The target is a Crp/Fnr family transcriptional regulator from Rhizobium, possibly a single domain of it.

Target sequence: MENLYLVEAGVVHLVRHQADGNVAVLQRASPGLILAEASVFSSVYHCDGVAVTDVNVTAVPVKLIRRVLRSNPDFAEGWASYLSSQLQQTRKRAEIGSLKTVAARLESWLAWNDGGLPSKGEWKALADDIGVSPEALYRELSKRRISLRDRS

Starting binder: EEDSEEELVEIANEFLDILFSKKGSPEEKEKKLEKLLEKSKKAKSPEEKKIMKQLIAFFSIFLNRYRQ

Predicted complex (target, then binder):
């Protein structure tokens, strides 16, 4: 029996091991996100979940979720809305992942988030979002503070 | 069993209908949810109770996150 997993606390990466030995991170699941949601309508599961932190999840049977989707239109609409949101996050990650520099990745992230830089407590999550080390991100942000001062 | 699974799906749908309902005050919804939870505890095996607890947690977290 397959399960869906909803992340209650912590962060999980969905990864795929590639033929060249590299590991591709396909999705980052933070609290409120669901793992293995693609298996609701597919018999094939292609990814491994890797806990990046201590993680707490709620597991539910896929079979029961599938039956509720077919019998509850409000839940089905909510499910579709959730998937649409996840598609946008996947597009964002694909664009950022194609960029080679911290500066370019940060600019792309900012464009997707209407130019808003999150608070300092969230900068580690930002670094994870754009696939760079926290130290590399902090260095880039420092450069921008100096540049902004010179313009004013 | 099939009868057990059908009953779990029916309870899940009732739970969701209460949560999605545009009618009723928060107090009225809470009373309906309490009655549903009491109904769901009766005549259930330990395994069925575990699955129901998991479903309720899932729907509650999903709706709270999704409706933000």
């Amino acid at each position: 029996m397959e399960n869906l997993y909803l992340v209650e606390a912590g962060v999980v990466h969905l990864v795929r091991h590639q033929a060249d030995g590299n590991v591709a991170v396909l999705q980052r699941a933070s609290p409120g996100l669901i793992l293995a949601e693609a298996s609701v309508f597919s018999s094939v599961y292609h990814c491994d979940g890797v806990a990046v932190t201590d993680v707490n999840v709620t597991a539910v049977p896929v079979k029961l979720i599938r039956r509720v989707l077919r019998s509850n239109p409000d839940f089905a609409e909510g499910w579709a809305s959730y998937l649409s949101s996840q598609l946008q996050q996947t597009r964002k990650r694909a664009e950022i992942g194609s960029l080679k520099t911290v500066a370019a990745r940060l600019e792309s992230w900012l464009a997707w988030n209407d130019g808003g830089l999150p608070s300092k407590g969230e900068w580690k999550a930002l670094a994870d979002d754009i696939g760079v080390s926290p130290e590399a991100l902090y260095r880039e942000l420092s450069k921008r503070r100096i540049s902004l001062r010179d313009r004013s | 069993e099939e009868d057990s699974e059908e009953e779990l799906v029916e309870i899940a749908n009732e739970f969701l209908d209460i949560l999605f309902s545009k009618k009723g005050s928060p107090e009225e919804k809470e009373k309906k949810l309490e009655k549903l939870l009491e109904k769901s505890k009766k005549a259930k095996s330990p395994e069925e109770k575990k699955i129901m607890k998991q479903l309720i947690a899932f729907f509650s977290i999903f709706l709270n996150r999704y409706r933000q």

All structures and binding effects described here are computed predictions, not measurements.

## Variant 1

What do E6K and L16H, both in helix 1, do to the starting binder, our first template?

Result: Predicted affinity is far lower, with no reliable binding mode. Glu6 only grazes target Arg67, whereas Leu16 rests against target Asn72 and Phe75. Putting polar histidine beside that aromatic ring is the likelier cause.

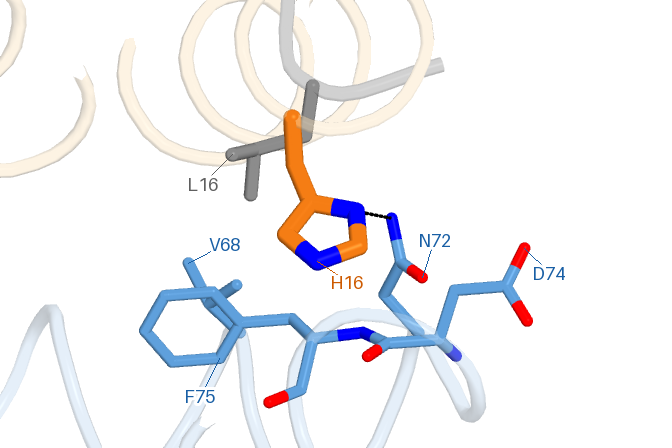
L16H near target Asn72 and Phe75, with the old side chain in gray, the new one in orange and target residues in blue. Here and below, any dashes link polar atoms that lie close in one sampled model; the text follows the consensus of the predictions, so the two can differ.

## Variant 2

How does helix 3 respond to F58H, F59H, F62Y and Y66K?

Result: The variant badly underperforms in silico and has no convincing placement. The three template phenylalanines cover a hydrophobic target surface that includes Leu6, Ile34, Val60, Ile65, Phe75 and Trp79. Each replacement adds polar atoms, which are probably costly to bury there.

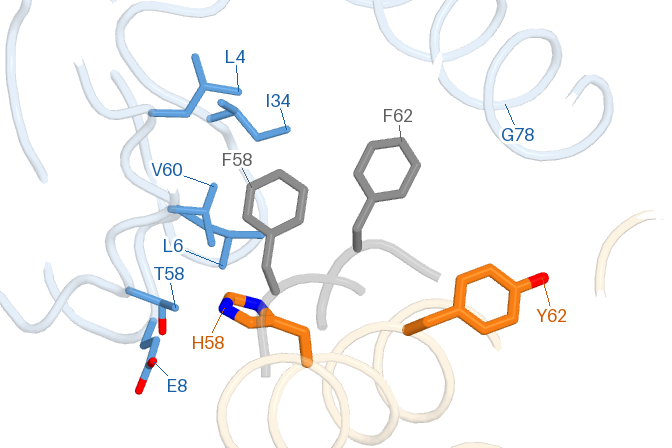
F58H and F62Y overlaid on the template's pose, near target Leu6, Ile34 and Val60.

## Variant 3

What happens when E6K is paired with V9E in helix 1?

Result: The pair is predicted to weaken binding. Lys6, like Glu6, hardly reaches target Arg67. Glu9 keeps valine's contact with Arg67, adding a salt bridge to it and a hydrogen bond to target Ser71, while binder Asp17 loses its hydrogen bond to target Asn72. The new bonds may not repay the cost of stripping water from a charge.

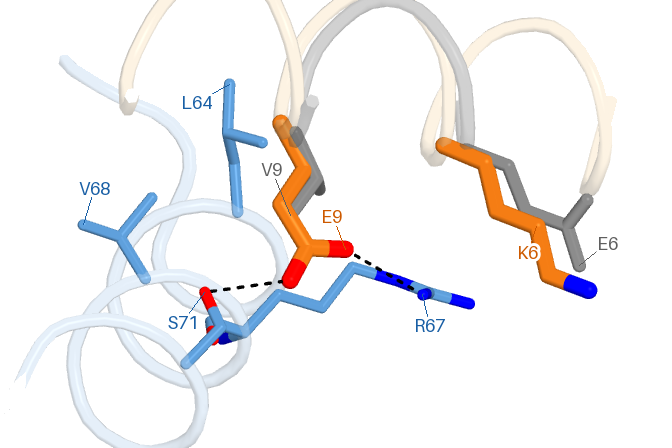
V9E and E6K beside target Arg67 and Ser71.

## Variant 4

What is the effect of A12E in helix 1 with I61V, F62S and Y66K in helix 3?

Result: The predicted effect is strongly negative, and the pose becomes uncertain. Template Phe62 fits among target Ile34, Phe75, Gly78, Trp79 and Tyr82, a space serine cannot fill. A12E may also hurt by bringing a charge near target Val68.

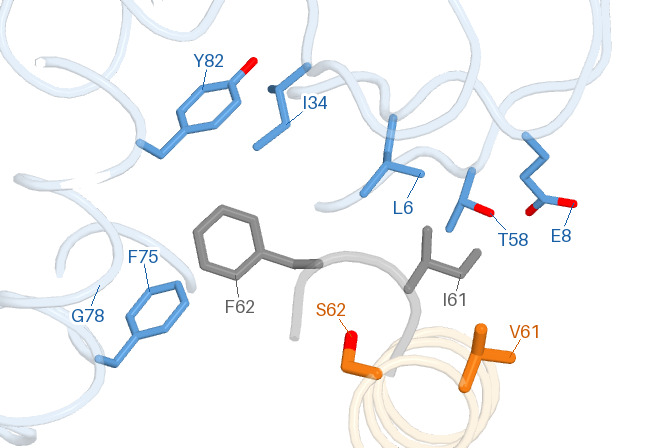
F62S and I61V overlaid on the template's pose, near target Leu6, Ile34 and Phe75.

## Variant 5

How does the template fare with L8A in helix 1 and A57P, F58A and F59Q in helix 3?

Result: Predicted affinity drops steeply, leaving no dependable complex. The variant loses the rings of Phe58, which meets target Leu6, Ile34, Val60 and Ile65, and Phe59, which meets target Ile65, Val68 and Phe75. Proline may also distort the helix.

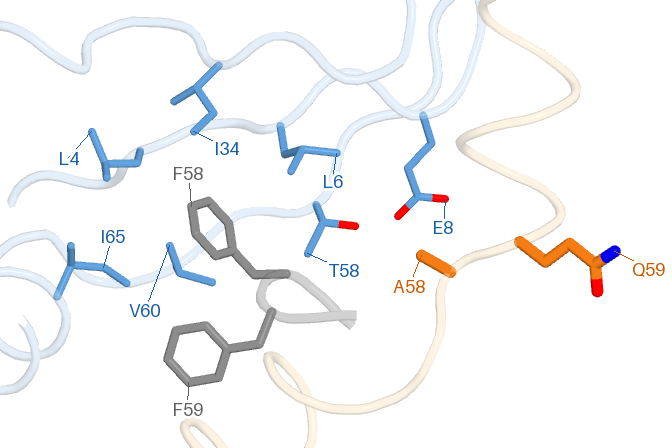
F58A and F59Q overlaid on the template's pose, near target Leu6, Val60 and Ile65.

## Variant 6

What follows from N13H in helix 1 plus L55E, F58M and F59H in helix 3?

Result: The set is predicted to impair binding severely, and no pose is trustworthy. Template Asn13 hydrogen-bonds to target Ser71 and Asn72, and Leu55 lies against target Val60. Glu55 and His59 probably suit the nonpolar surface poorly, though no single mutation can be blamed.

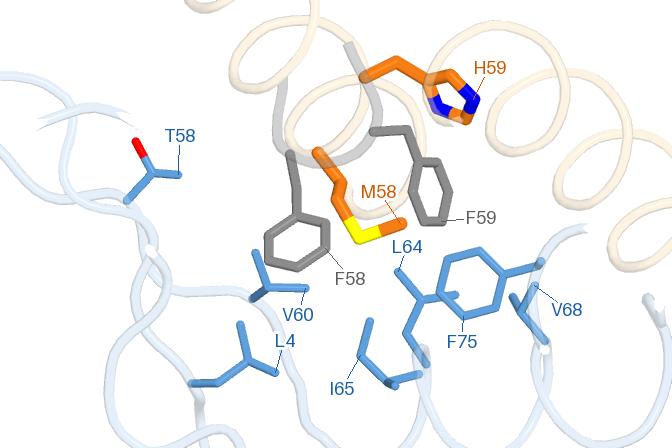
F58M and F59H near target Val60, Ile65 and Phe75.

## Variant 7

What do D17L and F20H in helix 1 do alongside I61F and F62M in helix 3?

Result: Predicted affinity is much lower, without a clear binding mode. Leucine cannot make Asp17's hydrogen bond to target Asn72. Phe20 and Phe62 both touch target Phe75, so replacing them together plausibly undoes an aromatic cluster.

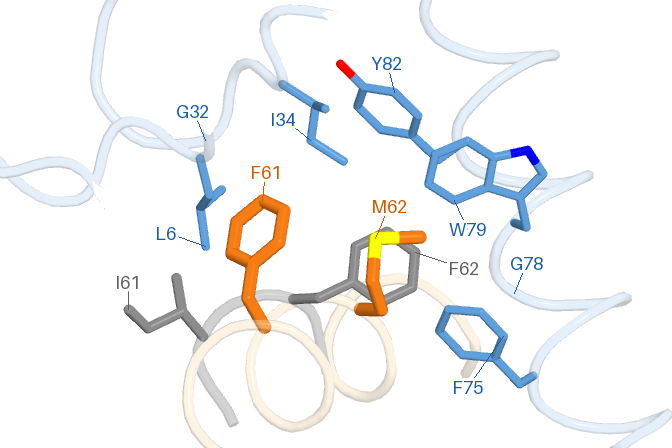
F62M and I61F near target Leu6, Phe75 and Trp79.

## Variant 8

How does the binder take E6R, N13R and F20H in helix 1 with F58E in helix 3?

Result: It underperforms by a wide margin in silico and finds no settled position. Glu58 puts a charge where Phe58 meets the target's aliphatic side chains, an obvious suspect. Arg13 may also be too long for asparagine's hydrogen bonds.

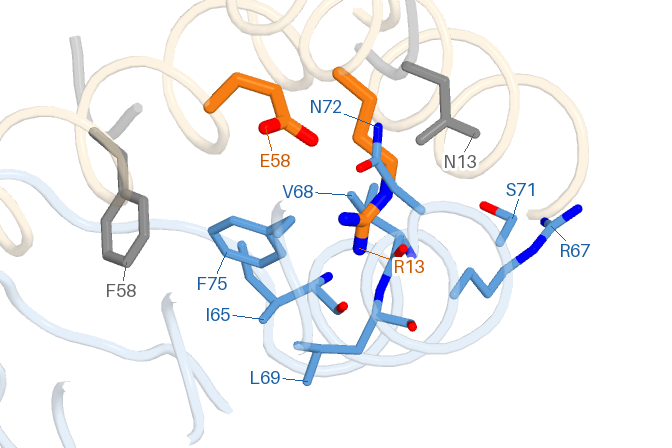
F58E and N13R overlaid on the template's pose, near target Ile65, Ser71 and Asn72.

## Variant 9

What does F62L, in helix 3, do by itself?

Result: This mutation is predicted to weaken binding, and the pose is no longer reliable. Leucine is hydrophobic but smaller, and it lacks a flat ring. The site formed by target Ile34, Phe75, Gly78, Trp79 and Tyr82 therefore seems to need phenylalanine's size and shape.

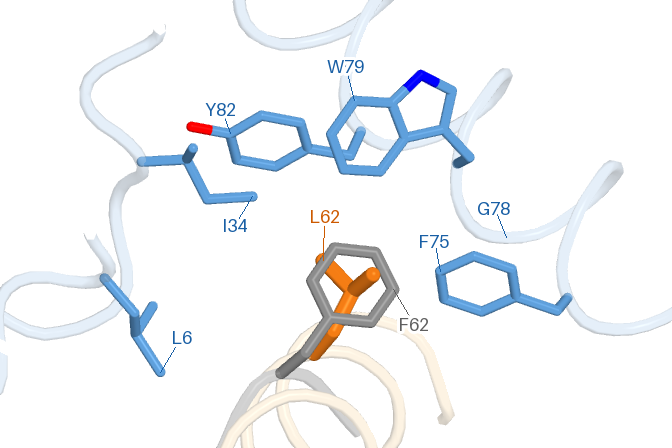
F62L among target Ile34, Phe75, Trp79 and Tyr82.

## Variant 10

What comes of I61A and Y66H in helix 3?

Result: Predicted affinity is higher, and this variant becomes the template. Ala61 keeps isoleucine's contact with target Leu6 but drops the one with target Glu8. Tyr66 lies on target Gly78 and Ser81, whereas His66 meets target Tyr82. Binder Gln54 also eases off target Ala59. Less bulk may let the helix settle more comfortably, but the two contributions cannot be separated.

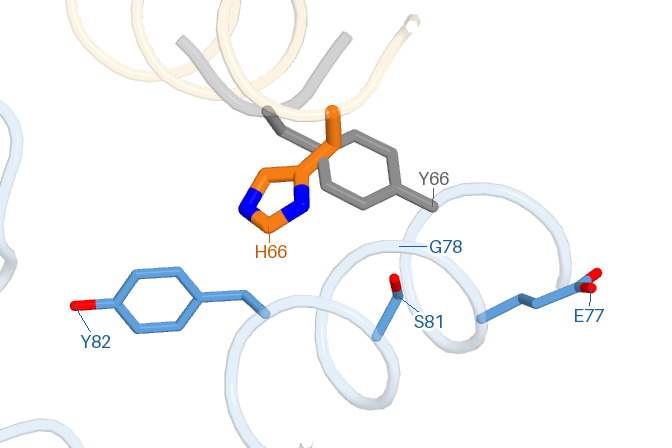
Y66H near target Gly78, Ser81 and Tyr82.

## Variant 11

How does the new template respond to E5D, L16S and F20L in helix 1 and L55N in helix 3?

Result: The predicted effect is sharply negative, with no credible pose. E5D keeps the charge that pairs with target Lys63 and Arg67. The other mutations shrink or add polarity to side chains resting on target Phe75 and Val60, which is more likely to matter.

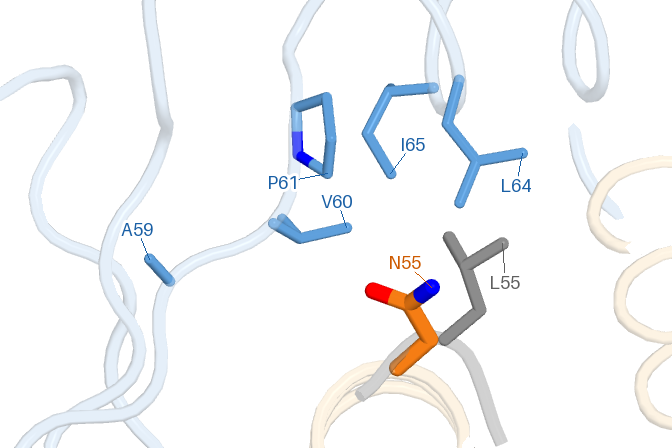
L55N near target Val60 and Pro61.

## Variant 12

What happens with L8W and A12V in helix 1 and Q54R and F59D in helix 3?

Result: The variant falls far below the template in silico and cannot be placed with confidence. Three of these positions only brush the target, so their larger replacements may crowd it. Asp59 probably pays heavily for carrying a charge toward target Ile65, Val68 and Phe75.

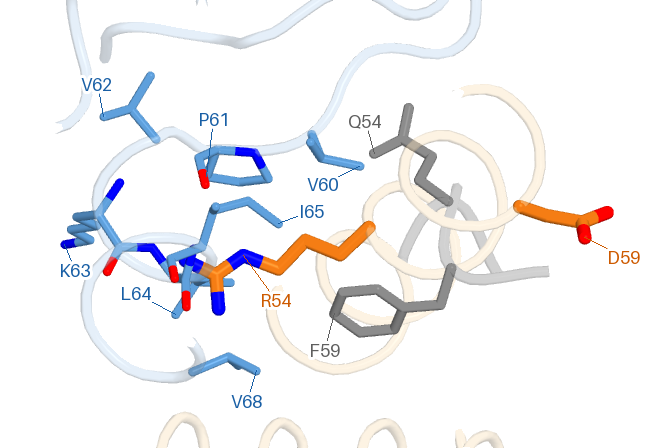
Q54R and F59D overlaid on the template's pose, near target Val60, Ile65 and Val68.

## Variant 13

What do E6L, N13Y and D17T in helix 1 do together with F59Y in helix 3?

Result: They are predicted to impair binding, and the binder shifts. Tyr13 leans on target Leu64 and Val68 in place of asparagine's hydrogen bonds, Thr17 makes only glancing contact, and Leu6 and Tyr59 make none consistently. Binder Phe20 moves onto target Ile34, Gly78 and Trp79, while Glu5 loses both salt bridges. The new packing apparently fails to replace the lost anchors.

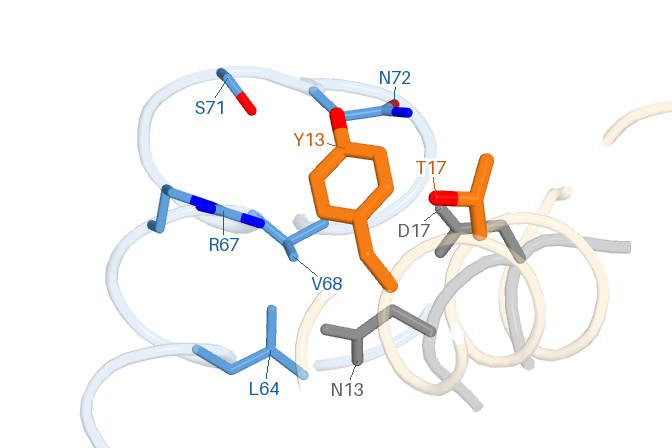
N13Y and D17T near target Leu64, Val68 and Asn72, with the old binder overlaid on the new pose.

## Variant 14

What is the effect of E2Q near the N-terminus, E6S and N13H in helix 1, and R65E in helix 3?

Result: Predicted affinity is far lower, and the binding mode is unresolved. Two acids near target Arg67 disappear, and histidine may not reproduce Asn13's hydrogen bonds. Glu65, replacing an arginine that touches target Gly32, could be repelled by nearby target Glu8.

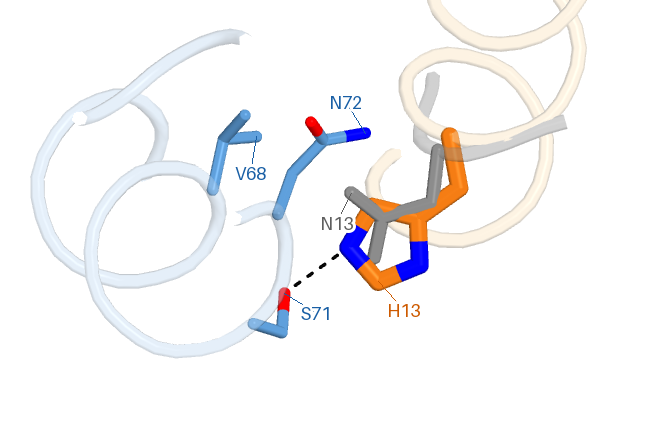
N13H near target Ser71 and Asn72.

## Variant 15

How does F59L alone, in helix 3, compare with the template?

Result: It outperforms the template in silico and replaces it. Leu59 keeps contact with target Phe75 but gives up Ile65 and Val68. Meanwhile, binder Phe58 gains target Leu4 and Trp79, and binder Arg65 forms a salt bridge with target Glu8. A smaller side chain that stays nonpolar seems to let its neighbors seat better.

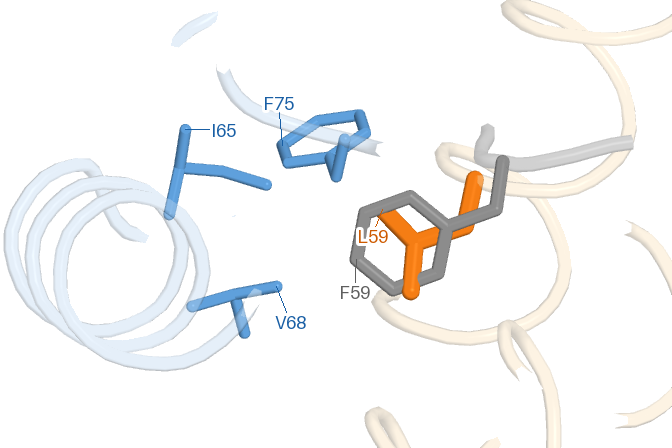
F59L near target Ile65, Val68 and Phe75.

## Variant 16

What follows from A57E, F58M, A61S and R65Q, all in helix 3?

Result: The combination is predicted to weaken binding greatly, with no firm pose. Flexible methionine probably cannot match the broad packing of Phe58. Ser61 also adds polarity beside target Leu6, and Gln65 cannot form arginine's salt bridge with target Glu8.

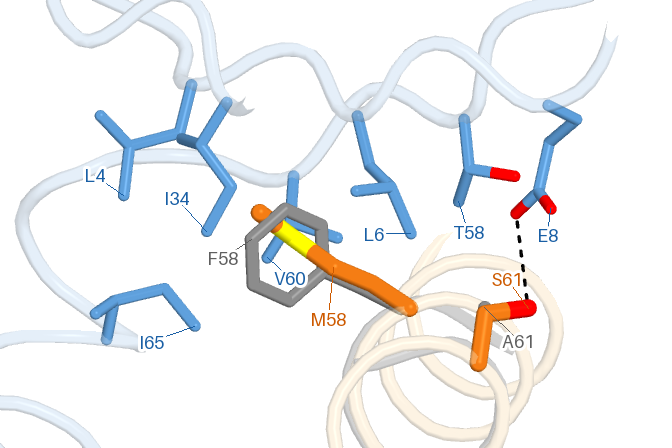
F58M and A61S near target Leu4, Leu6 and Ile34.

## Variant 17

What do E1S at the N-terminus, E5D in helix 1, R65A in helix 3 and R67I in the C-terminal loop do?

Result: The predicted effect is positive, and all four carry into the template. Position 1 stays clear of the target. Asp5 keeps the salt bridge to target Lys63 and the contact with Leu64, but loses the bridge to Arg67. Ala65 gives up its bonds to target Glu8, while Ile67 gains a contact with target Gly78. That nonpolar contact may help, though the contacts alone do not explain the gain.

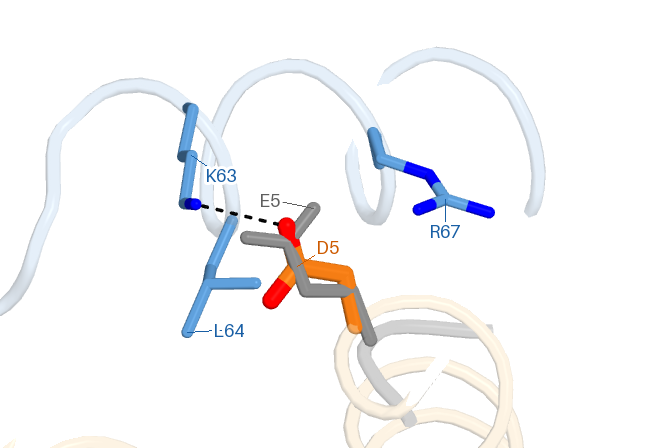
E5D near target Lys63, Leu64 and Arg67.

## Variant 18

How does the binder fare with F62D and L63D in helix 3?

Result: Predicted affinity collapses, and no pose is convincing. Both original residues touch target Phe75, and Phe62 also meets target Trp79 and Tyr82. Two adjacent carboxylates are probably very costly to bury against these rings.

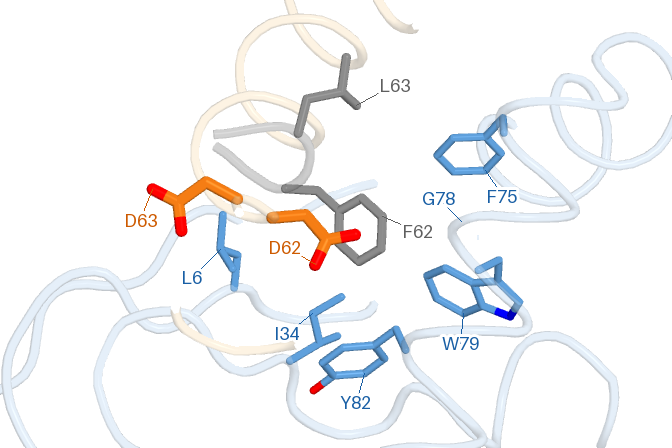
F62D and L63D near target Phe75, Trp79 and Tyr82.

## Variant 19

What does F58Y alone do in helix 3?

Result: It underperforms in silico. Tyr58 keeps target Leu4, Leu6, Val60 and Ile65 and reaches Tyr5 and Thr58, but loses Ile34 and Trp79. Binder Val9 also leaves target Val68. The added hydroxyl seems to push the ring out of its hydrophobic seat.

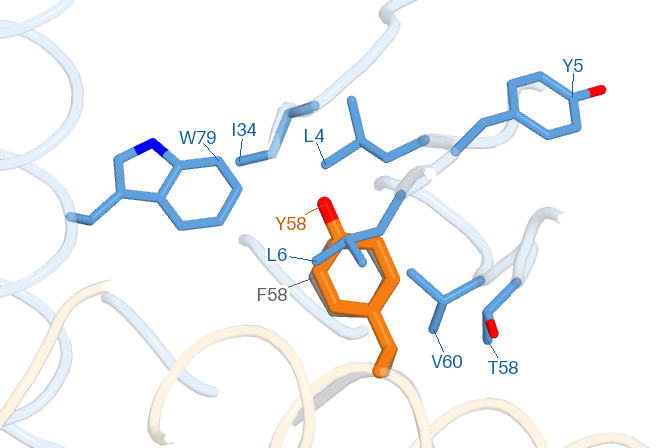
F58Y near target Leu4, Tyr5, Ile34 and Trp79.

## What the target wants

The best design is variant 17, which carries E1S, E5D, F59L, I61A, R65A, Y66H and R67I. It far outperforms the starting binder in silico, and its interface is predicted with confidence.

Final sequence: SEDSDEELVEIANEFLDILFSKKGSPEEKEKKLEKLLEKSKKAKSPEEKKIMKQLIAFLSAFLNAHIQ

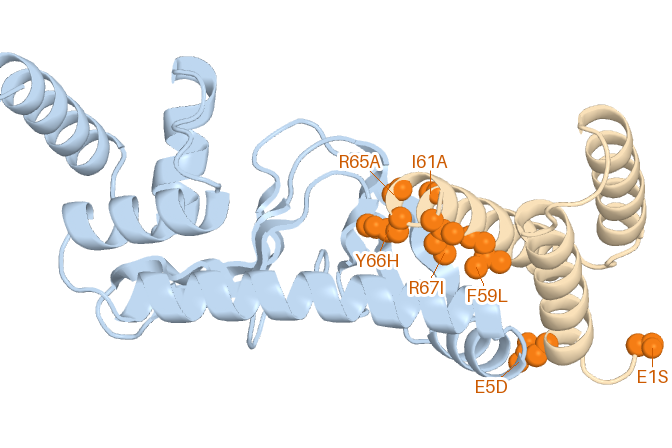
The final complex, with the target in pale blue, the binder in pale orange and side chains that differ from the start as orange spheres.

The predictions favor phenylalanine at binder positions 58 and 62, covering the hydrophobic surface around target Leu6, Ile34, Phe75 and Trp79. Even the conservative F58Y and F62L lower predicted affinity. Position 59 does better with leucine than phenylalanine, joining binder Leu16, Phe20 and Leu63 around target Phe75, while binder Ile51 and Leu55 cover target Pro61 and Val60.

At the edges, the favored design has an acid at position 5 for target Lys63, valine at 9 against target Arg67 and Val68, and asparagine at 13 for target Ser71 and Asn72. Alanine at 61 and 65, histidine at 66 and isoleucine at 67 also fit, though these are tested only in combination.

The predictions argue against charged or polar side chains on the hydrophobic face, and against trading its packing for extra salt bridges or hydrogen bonds.